Student: The surface this nanobody covers combines a phenylalanine-rich helix, a strand and neighbouring loops. It belongs to a bacterial nucleotidyltransferase family protein.

Target: MKLTREYVLEQLEQHAEELRAFGVTRIGLFGSVARGEASEDSDLDFVIELKEYTSDAFFDTAFFLEDLFGCKVDIGTIRSIRPELKDQILSEAVYAETI

Starting binder: DVQLVESGGGLVQAGGSLRLSCAASGFTVSSSAMYWGRQAPGKGREWVSGIDPGDGSTAYASSVKGRFTISRDNAKNTLYLQMNNLKPEDTALYYCVKKDESSWLVRPHGANFGYWGQGTQVTVSS

Backbone model:
């Protein structure tokens, strides 16, 4: 199934309460889906911010997103981004509005 | 080819102990982030414990902290989960996971779990 940026953002907004319950304060989509270049086998790439970084919060969010979209999901926090890619990724990211 | 084979599950009384093993092939266990996960009947997946590549830093889900210990034996290329003081709510299919490499993360703790074994059943009776 080919995912679009608009669909992904819409789903994130519809599930904002679940994301907030995990402690997510911001979530941004980047990568091929955000650029409109996705194929049927594209992964989803998200940069997130958490109210408190714990392994439980991080992995609960990860499992939720994989179940929601039915594909592999790569998520990370801003501090975990490779430094040489940070500016590029953050400039590309499109954030869900209601979290 | 990456393969993960879990073993060591079984039926155990509450308060008992089990040691799970995950024999890995196709990669070196110390070079990847490795996780244990579990899934109880009719429930979603749950992350249990992880061990980082290199220095072997560990982390645990709050529900198992203090009772479970993750470790690895690099000579045998095997991951372990020592489970002590088992409770009926620990009943689940337990599986090991090799994390895929990430092109954009400094630490490979993203959501992409990569390769999964078939699992080994742990049943804790009261």
């Amino acid at each position: 199934m080919k995912l679009t940026r608009e669909y992904v953002l819409e789903q994130l907004e519809q599930h904002a309460e679940e994301l907030r319950a995990f402690g997510v304060t911001r979530i941004g989509l980047f990568g091929s889906v955000a650029r409109g270049e996705a194929s049927e086998d594209s992964d989803l790439d998200f940069v997130i911010e958490l109210k408190e970084y714990t392994s439980d919060a991080f992995f609960d969010t990860a499992f939720f997103l994989e179940d929601l979209f039915g594909c592999k999901v790569d998520i990370g926090t801003i501090r975990s981004i490779r430094p040489e890619l940070k500016d590029q990724i953050l400039s590309e990211a499109v954030y869900a509005e209601t979290i | 080819d990456v393969q993960l084979v879990e073993s060591g599950g079984g039926l155990v009384q509450a308060g008992g102990s089990l040691r799970l093993s995950c024999a890995a092939s196709g990669f070196t266990v110390s070079s990847s982030a490795m996780y244990w996960g579990r899934q109880a009947p009719g429930k979603g997946r749950e992350w249990v414990s992880g061990i980082d590549p290199g220095d072997g830093s560990t982390a645990y889900a709050s529900s198992v902290k203090g009772r479970f210990t993750i470790s690895r034996d690099n000579a045998k290329n095997t991951l372990y989960l020592q489970m002590n003081n088992l409770k009926p709510e620990d009943t689940a299919l337990y599986y090991c996971v090799k994390k895929d490499e990430s092109s954009w993360l400094v630490r490979p703790h993203g959501a992409n779990f990569g390769y999964w074994g078939q699992g080994t059943q742990v049943t804790v009776s009261s």

How do they meet?

Tutor: Every structure and every effect on binding described here is computed, not measured. Numbering runs sequentially along each chain, without an antibody scheme. The binder's Tyr35, Trp47 and Phe113 lie against the target helix around Phe59. Its CDR3 loop reaches across the target strand at Asp74 and Ile75, setting Trp104 among the target's Phe30, Ile81 and Ile89.

Student: The first trial is S103I/A111G, both in CDR3. Ser103 has a backbone hydrogen bond with target Arg82, and Ala111 grazes target Ala62, Glu66 and the strand. What happens?

Tutor: It ranks worse, so the starting design remains the incumbent, the best so far. No reliable pose emerges, leaving no contacts to explain the drop.

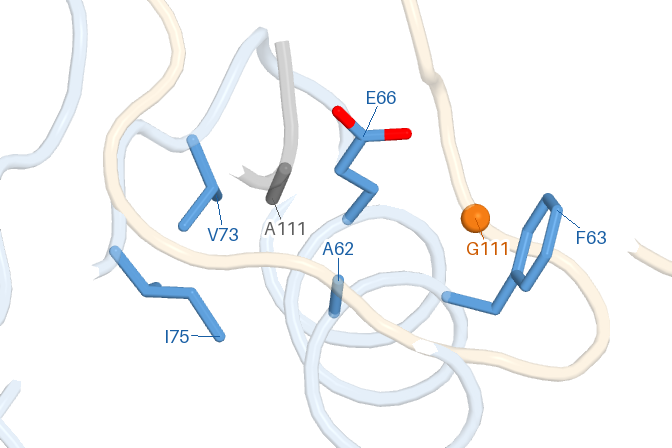
A111G laid onto the earlier pose near target Ala62, Glu66 and Ile75, with the old side chain gray, the new orange and target residues blue. Throughout, dashed lines are the polar contacts of just the one model drawn; the text follows the consensus of the predictions, so the two can differ.

Student: What about A59N/A111F? Ala59, in CDR2, only brushes target Ser55, and Ala111 has those same light contacts.

Tutor: The pair ranks about the same and is not kept. Phe111 rests against target Phe58, Phe59, Ala62 and Ile75 and pairs its backbone with Ile75, while the binder's Asn59 stays peripheral. The added contacts bring no net gain.

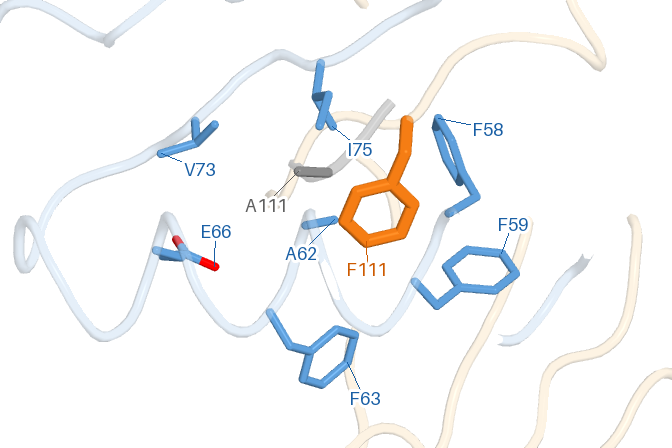
A111F with target Phe58, Phe59, Ala62 and Ile75.

Student: Next is S102N/G110V in CDR3. Ser102 has a backbone hydrogen bond with target Arg82, and Gly110 skims target Phe58, Phe59, Asp74 and Ile75.

Tutor: This is expected to be a weaker binder. Its placement is uncertain. Valine may crowd a spot suited to glycine, but either change could be responsible.

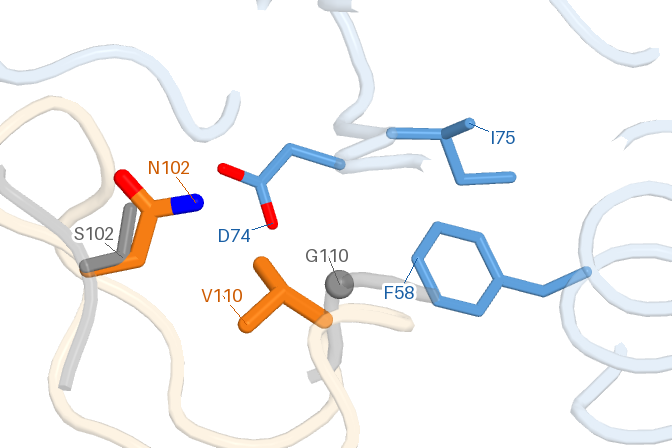
S102N/G110V with target Phe58, Asp74 and Ile75.

Student: And G110D/A111L, at two neighbours that lightly touch the target's helix and strand?

Tutor: It ranks far worse, with no dependable pose. Aspartate near the target's Phe58 and Asp74 could suffer from burial or repulsion, though leucine's part cannot be separated out.

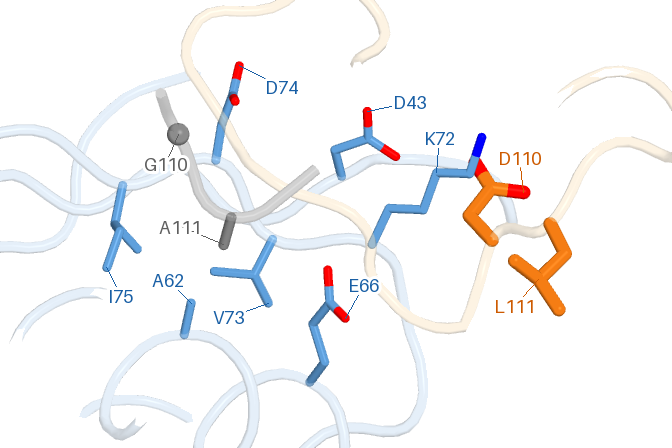
G110D/A111L laid onto the earlier pose near target Ala62, Asp74 and Ile75.

Student: S103I/N112D changes the serine bonded to target Arg82, along with CDR3's Asn112, which sits loosely by target Asp43, Glu66, Lys72 and Asp74.

Tutor: The result ranks worse and cannot be placed with confidence. A negative charge plausibly suits that mostly acidic patch poorly, but S103I could also contribute.

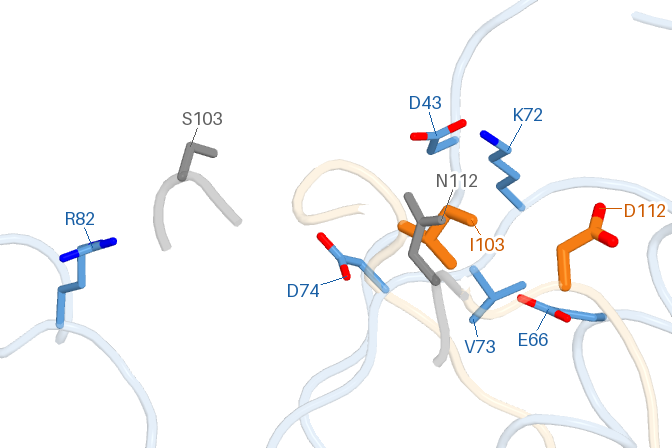
S103I/N112D laid onto the earlier pose near target Asp43, Asp74 and Arg82.

Student: How does A111M/N112D fare? Both old residues just reach target Glu66, Val73 and Asp74.

Tutor: It is expected to be a weaker binder, again without a trustworthy pose. A second setback with Asp112 fits charge repulsion without proving it.

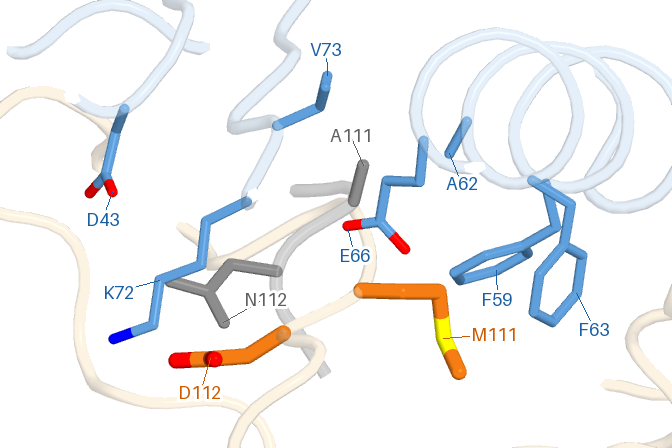
A111M/N112D with target Asp43, Phe59, Glu66 and Lys72.

Student: Now L105H/N112R. Leu105, in CDR3, lies against target Gly76 and Ser80 and has a backbone hydrogen bond with Arg82. Asn112 borders the acidic patch.

Tutor: This ranks better and becomes the incumbent. His105 hydrogen-bonds to target Asp74 and the Ile75 backbone. Arg112 forms salt bridges with target Asp43 and Asp74, despite the positive Lys72 nearby. The binder's His109 also gains a backbone bond with target Thr77. Better polar matching probably helps, though neither change can take sole credit.

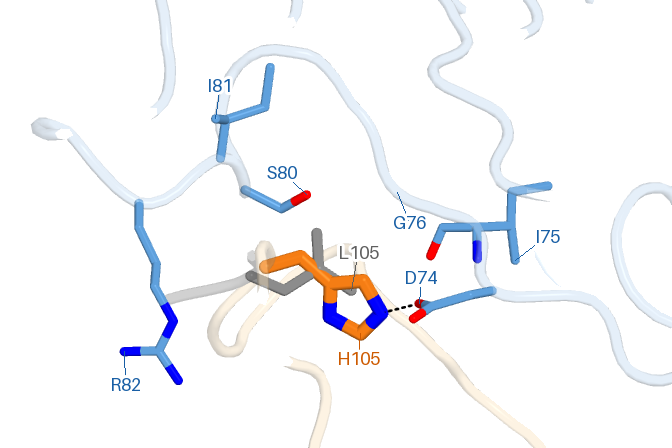
L105H with target Asp74, Ile75, Gly76 and Ser80.

Student: On that design comes A59G/H109I. Ala59 brushes target Ser55. CDR3's His109 touches target Tyr53, Thr77 and Arg79, with backbone bonds to Thr77 and Ser80.

Tutor: It ranks worse. Gly59 has no lasting contact, and Ile109 holds on to target Ser80 but loses Tyr53 and the Thr77 backbone bond. A branched side chain may fit here less well than a flat ring.

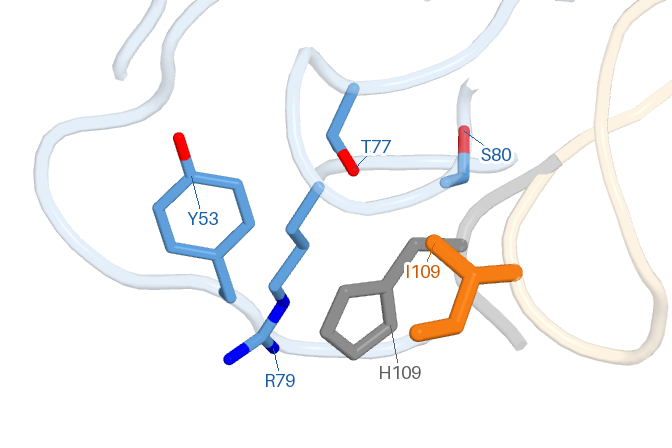
H109I with target Tyr53, Thr77, Arg79 and Ser80.

Student: What of V106P/R112I? Val106, in CDR3, pairs its backbone with target Ser80 and leans on Arg82. Arg112 has its salt bridges.

Tutor: The variant is expected to be a weaker binder. Proline, which has no amide hydrogen, loses the backbone bond. Ile112 still touches target Lys72 and Asp74 but cannot form salt bridges. Either loss could matter.

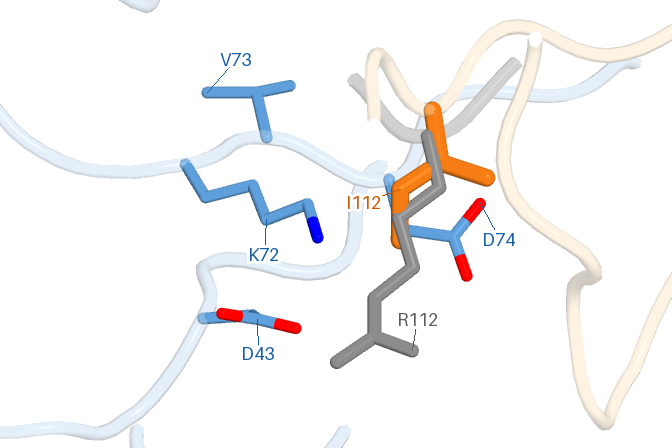
R112I with target Asp43, Lys72 and Asp74.

Student: H105L/P108V returns leucine to where histidine bonds with target Asp74 and Ile75, and replaces a CDR3 proline that has no stable contact.

Tutor: That ranks far worse, and no pose is convincing. Leucine cannot make histidine's side-chain hydrogen bonds, and removing proline may loosen the loop.

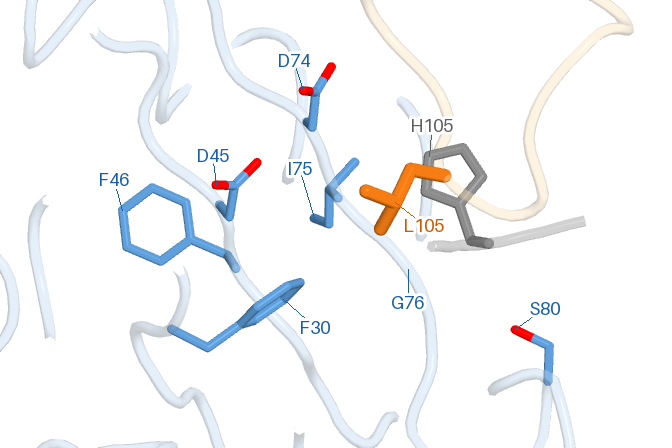
H105L with target Asp74, Ile75 and Ser80.

Student: And P108H/G110N? Pro108 stays largely clear of the target, while Gly110 skims its Phe58, Ile75, Gly76 and Ser80.

Tutor: This one ranks worse. His108 finds no steady partner, and Asn110 makes only glancing contacts. These explain little, so the loop's shape may depend on the proline or the glycine.

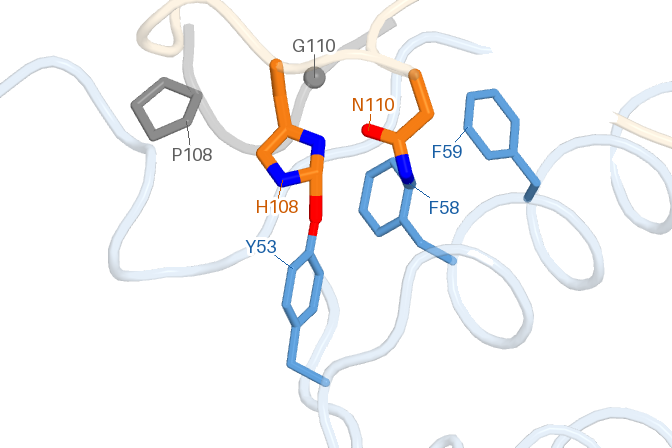
P108H/G110N near target Tyr53, Phe58 and Phe59, with the old binder laid onto the new pose.

Student: Next, H109F/A111L. His109 lies by target Tyr53, Thr77 and Arg79. In the incumbent, Ala111 touches target Phe58 and pairs its backbone with Ile75.

Tutor: It is expected to be a much stronger binder, and both changes carry forward. Phe109 keeps the backbone bonds and adds target Thr54, Ser55 and Phe58, while Leu111 spans Phe58 and Phe59. The binder's Phe113 gains a backbone bond with target Val73, although its framework Arg45 loses salt bridges. Together the changes probably cover the target's aromatic patch more fully.

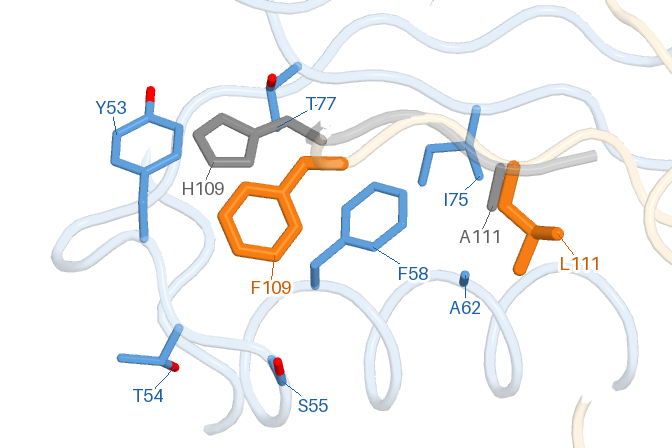
H109F/A111L with target Tyr53, Phe58, Ile75 and Thr77.

Student: Then F109W/R112Y? Phe109 sits on that patch, and Arg112 now bridges to target Asp43 while lying along Lys72 and Asp74.

Tutor: The pair ranks worse. Trp109 reaches the same residues as before, and Tyr112 offers target Asp43 a hydrogen bond in place of the salt bridge. Lost charge is a plausible cause, as is tryptophan's bulk.

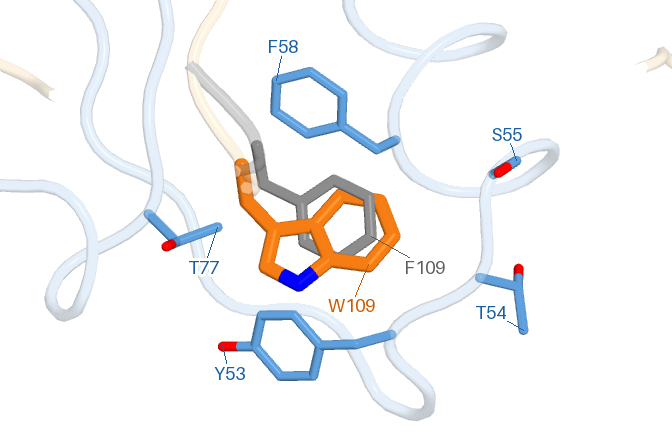
F109W with target Tyr53, Phe58 and Thr77.

Student: How about L111Y/F113H? Leu111 covers target Phe58 and Phe59, and CDR3's Phe113 contacts target Ala62, Phe63, Glu66 and Val73.

Tutor: It is expected to be a weaker binder. Tyr111 touches more of the helix, and both new residues hydrogen-bond to target Glu66, but His113 gives up packing against Ala62, Phe63 and Val73. The polar bonds may not repay that hydrophobic loss.

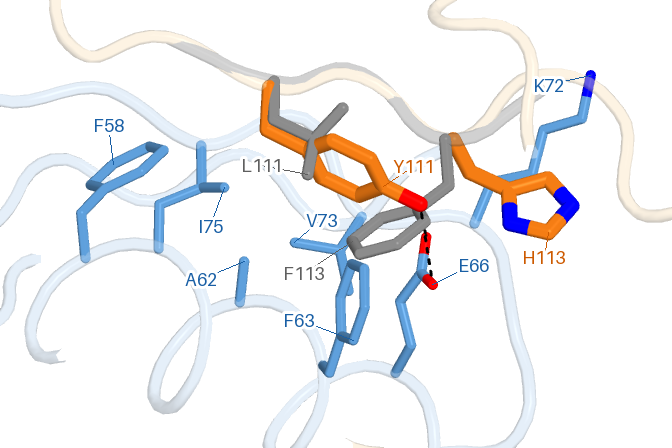
L111Y/F113H with target Phe58, Phe63, Glu66 and Val73.

Student: L111F/R112H changes that same leucine and the arginine paired with target Asp43.

Tutor: It ranks far worse. Phe111 keeps leucine's contacts and adds target Phe63, while the mostly neutral His112 trades the salt bridge for a hydrogen bond. Since Phe111 appears in an earlier pair without net harm, suspicion leans toward the lost charge, though the background differs.

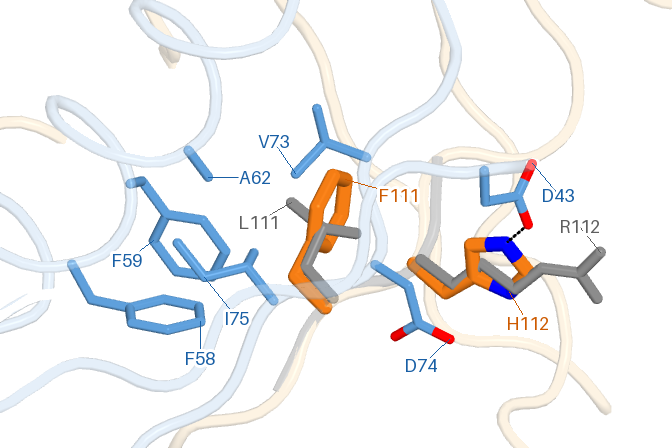
L111F/R112H with target Asp43, Phe58, Phe59 and Asp74.

Student: What does W104F/G110T do? Trp104 nestles among target Phe30, Phe46, Ile81 and Ile89 and hydrogen-bonds to Asp45 and Asp74. Gly110 still only skims the surface.

Tutor: This is expected to be a much weaker binder, with no reliable pose. Phenylalanine is smaller and lacks tryptophan's ring NH, so it may suit the pocket poorly. However, every trial replacing Gly110 has also lost ground.

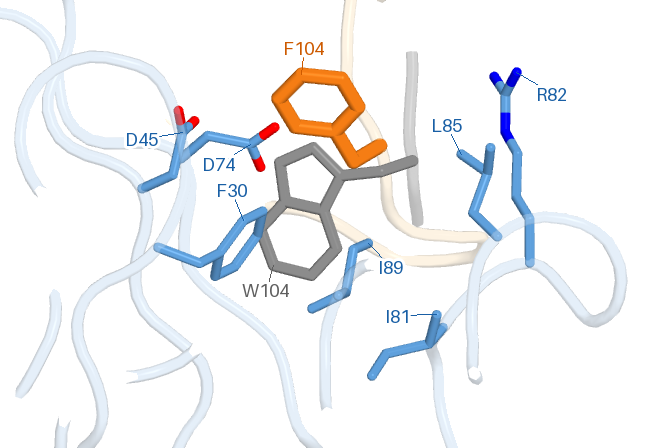
W104F with target Phe30, Asp45, Asp74 and Ile81.

Student: And A59H/S103A? Ala59 grazes target Ser55, and Ser103 has its backbone bond with target Arg82.

Tutor: It ranks far worse, and its position is unresolved. Those modest contacts do not explain so large a drop. Ser103 may support the loop, or histidine may be too bulky.

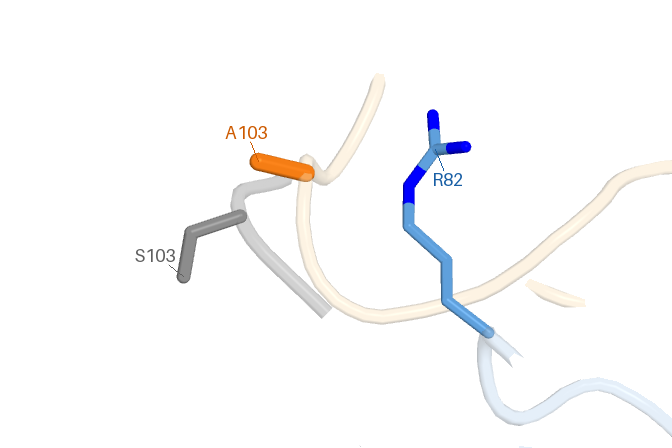
S103A with target Arg82.

Student: Now V29F/V106S. Val29, in CDR1, has no persistent target contact, and Val106 pairs its backbone with target Ser80.

Tutor: This ranks better and takes over as incumbent. Phe29 remains off the interface, Ser106 keeps the backbone bond, and the binder's Arg45 regains a salt bridge with target Asp67. The contacts at the changed positions do not account for the gain.

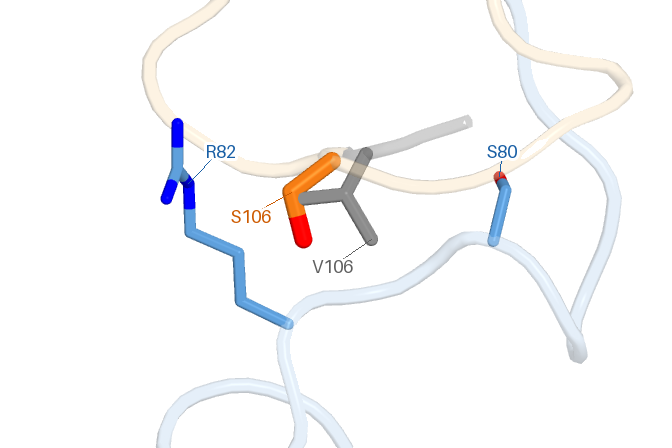
V106S with target Ser80 and Arg82.

Student: What about L111G/R112L, where leucine covers target Phe58 and Phe59 and arginine pairs with target Asp43?

Tutor: It is expected to be a far weaker binder. Gly111 scarcely reaches the target and loses the Ile75 backbone bond, while Leu112 merely rests on target Asp74. Losing hydrophobic cover and charge pairing together is the likely reason.

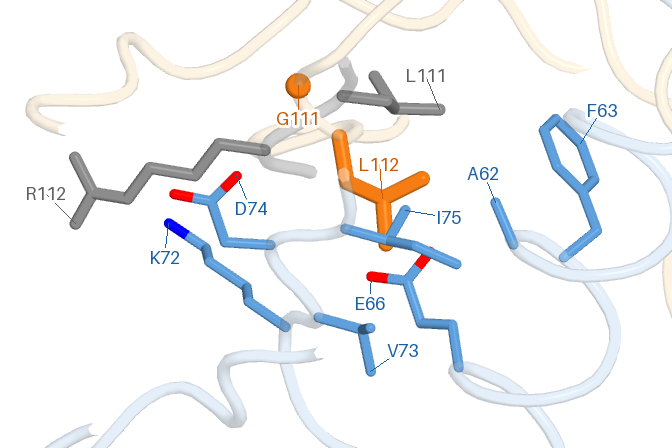
L111G/R112L with target Ala62, Lys72, Asp74 and Ile75.

Student: Which design is best overall?

Tutor: The one carrying V29F/L105H/V106S/H109F/A111L/N112R. It ranks far better than the start, and its interface is predicted with confidence.

Final binder: DVQLVESGGGLVQAGGSLRLSCAASGFTFSSSAMYWGRQAPGKGREWVSGIDPGDGSTAYASSVKGRFTISRDNAKNTLYLQMNNLKPEDTALYYCVKKDESSWHSRPFGLRFGYWGQGTQVTVSS

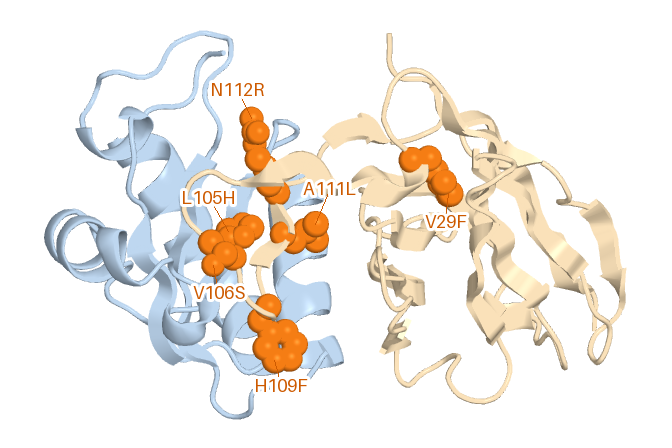
The final complex, target pale blue and binder pale orange, with side chains that differ from the start as orange spheres.

Student: So what does this target want from a binder?

Tutor: The predictions favor a CDR3 that pairs its backbone with target Val73, Ile75, Thr77, Ser80 and Arg82, and whose side chains match each patch. Tryptophan at binder position 104 fills the pocket. Phenylalanine at 109, leucine at 111 and phenylalanine at 113 cover the aromatic helix, alongside the binder's Tyr35, Trp47 and Trp116.

For the charged patch, they favor histidine at 105 bonding to target Asp74, arginine at 112 pairing with target Asp43, and the binder's Asp100 facing target Lys72.

They disfavor designs that swap Arg112 for a neutral or acidic residue, put proline at 106, or replace Ser103, Pro108 or Gly110, which may shape the loop. Larger rings and extra contacts alone promise no gain. Because the changes all come in pairs, each single-position preference remains an inference.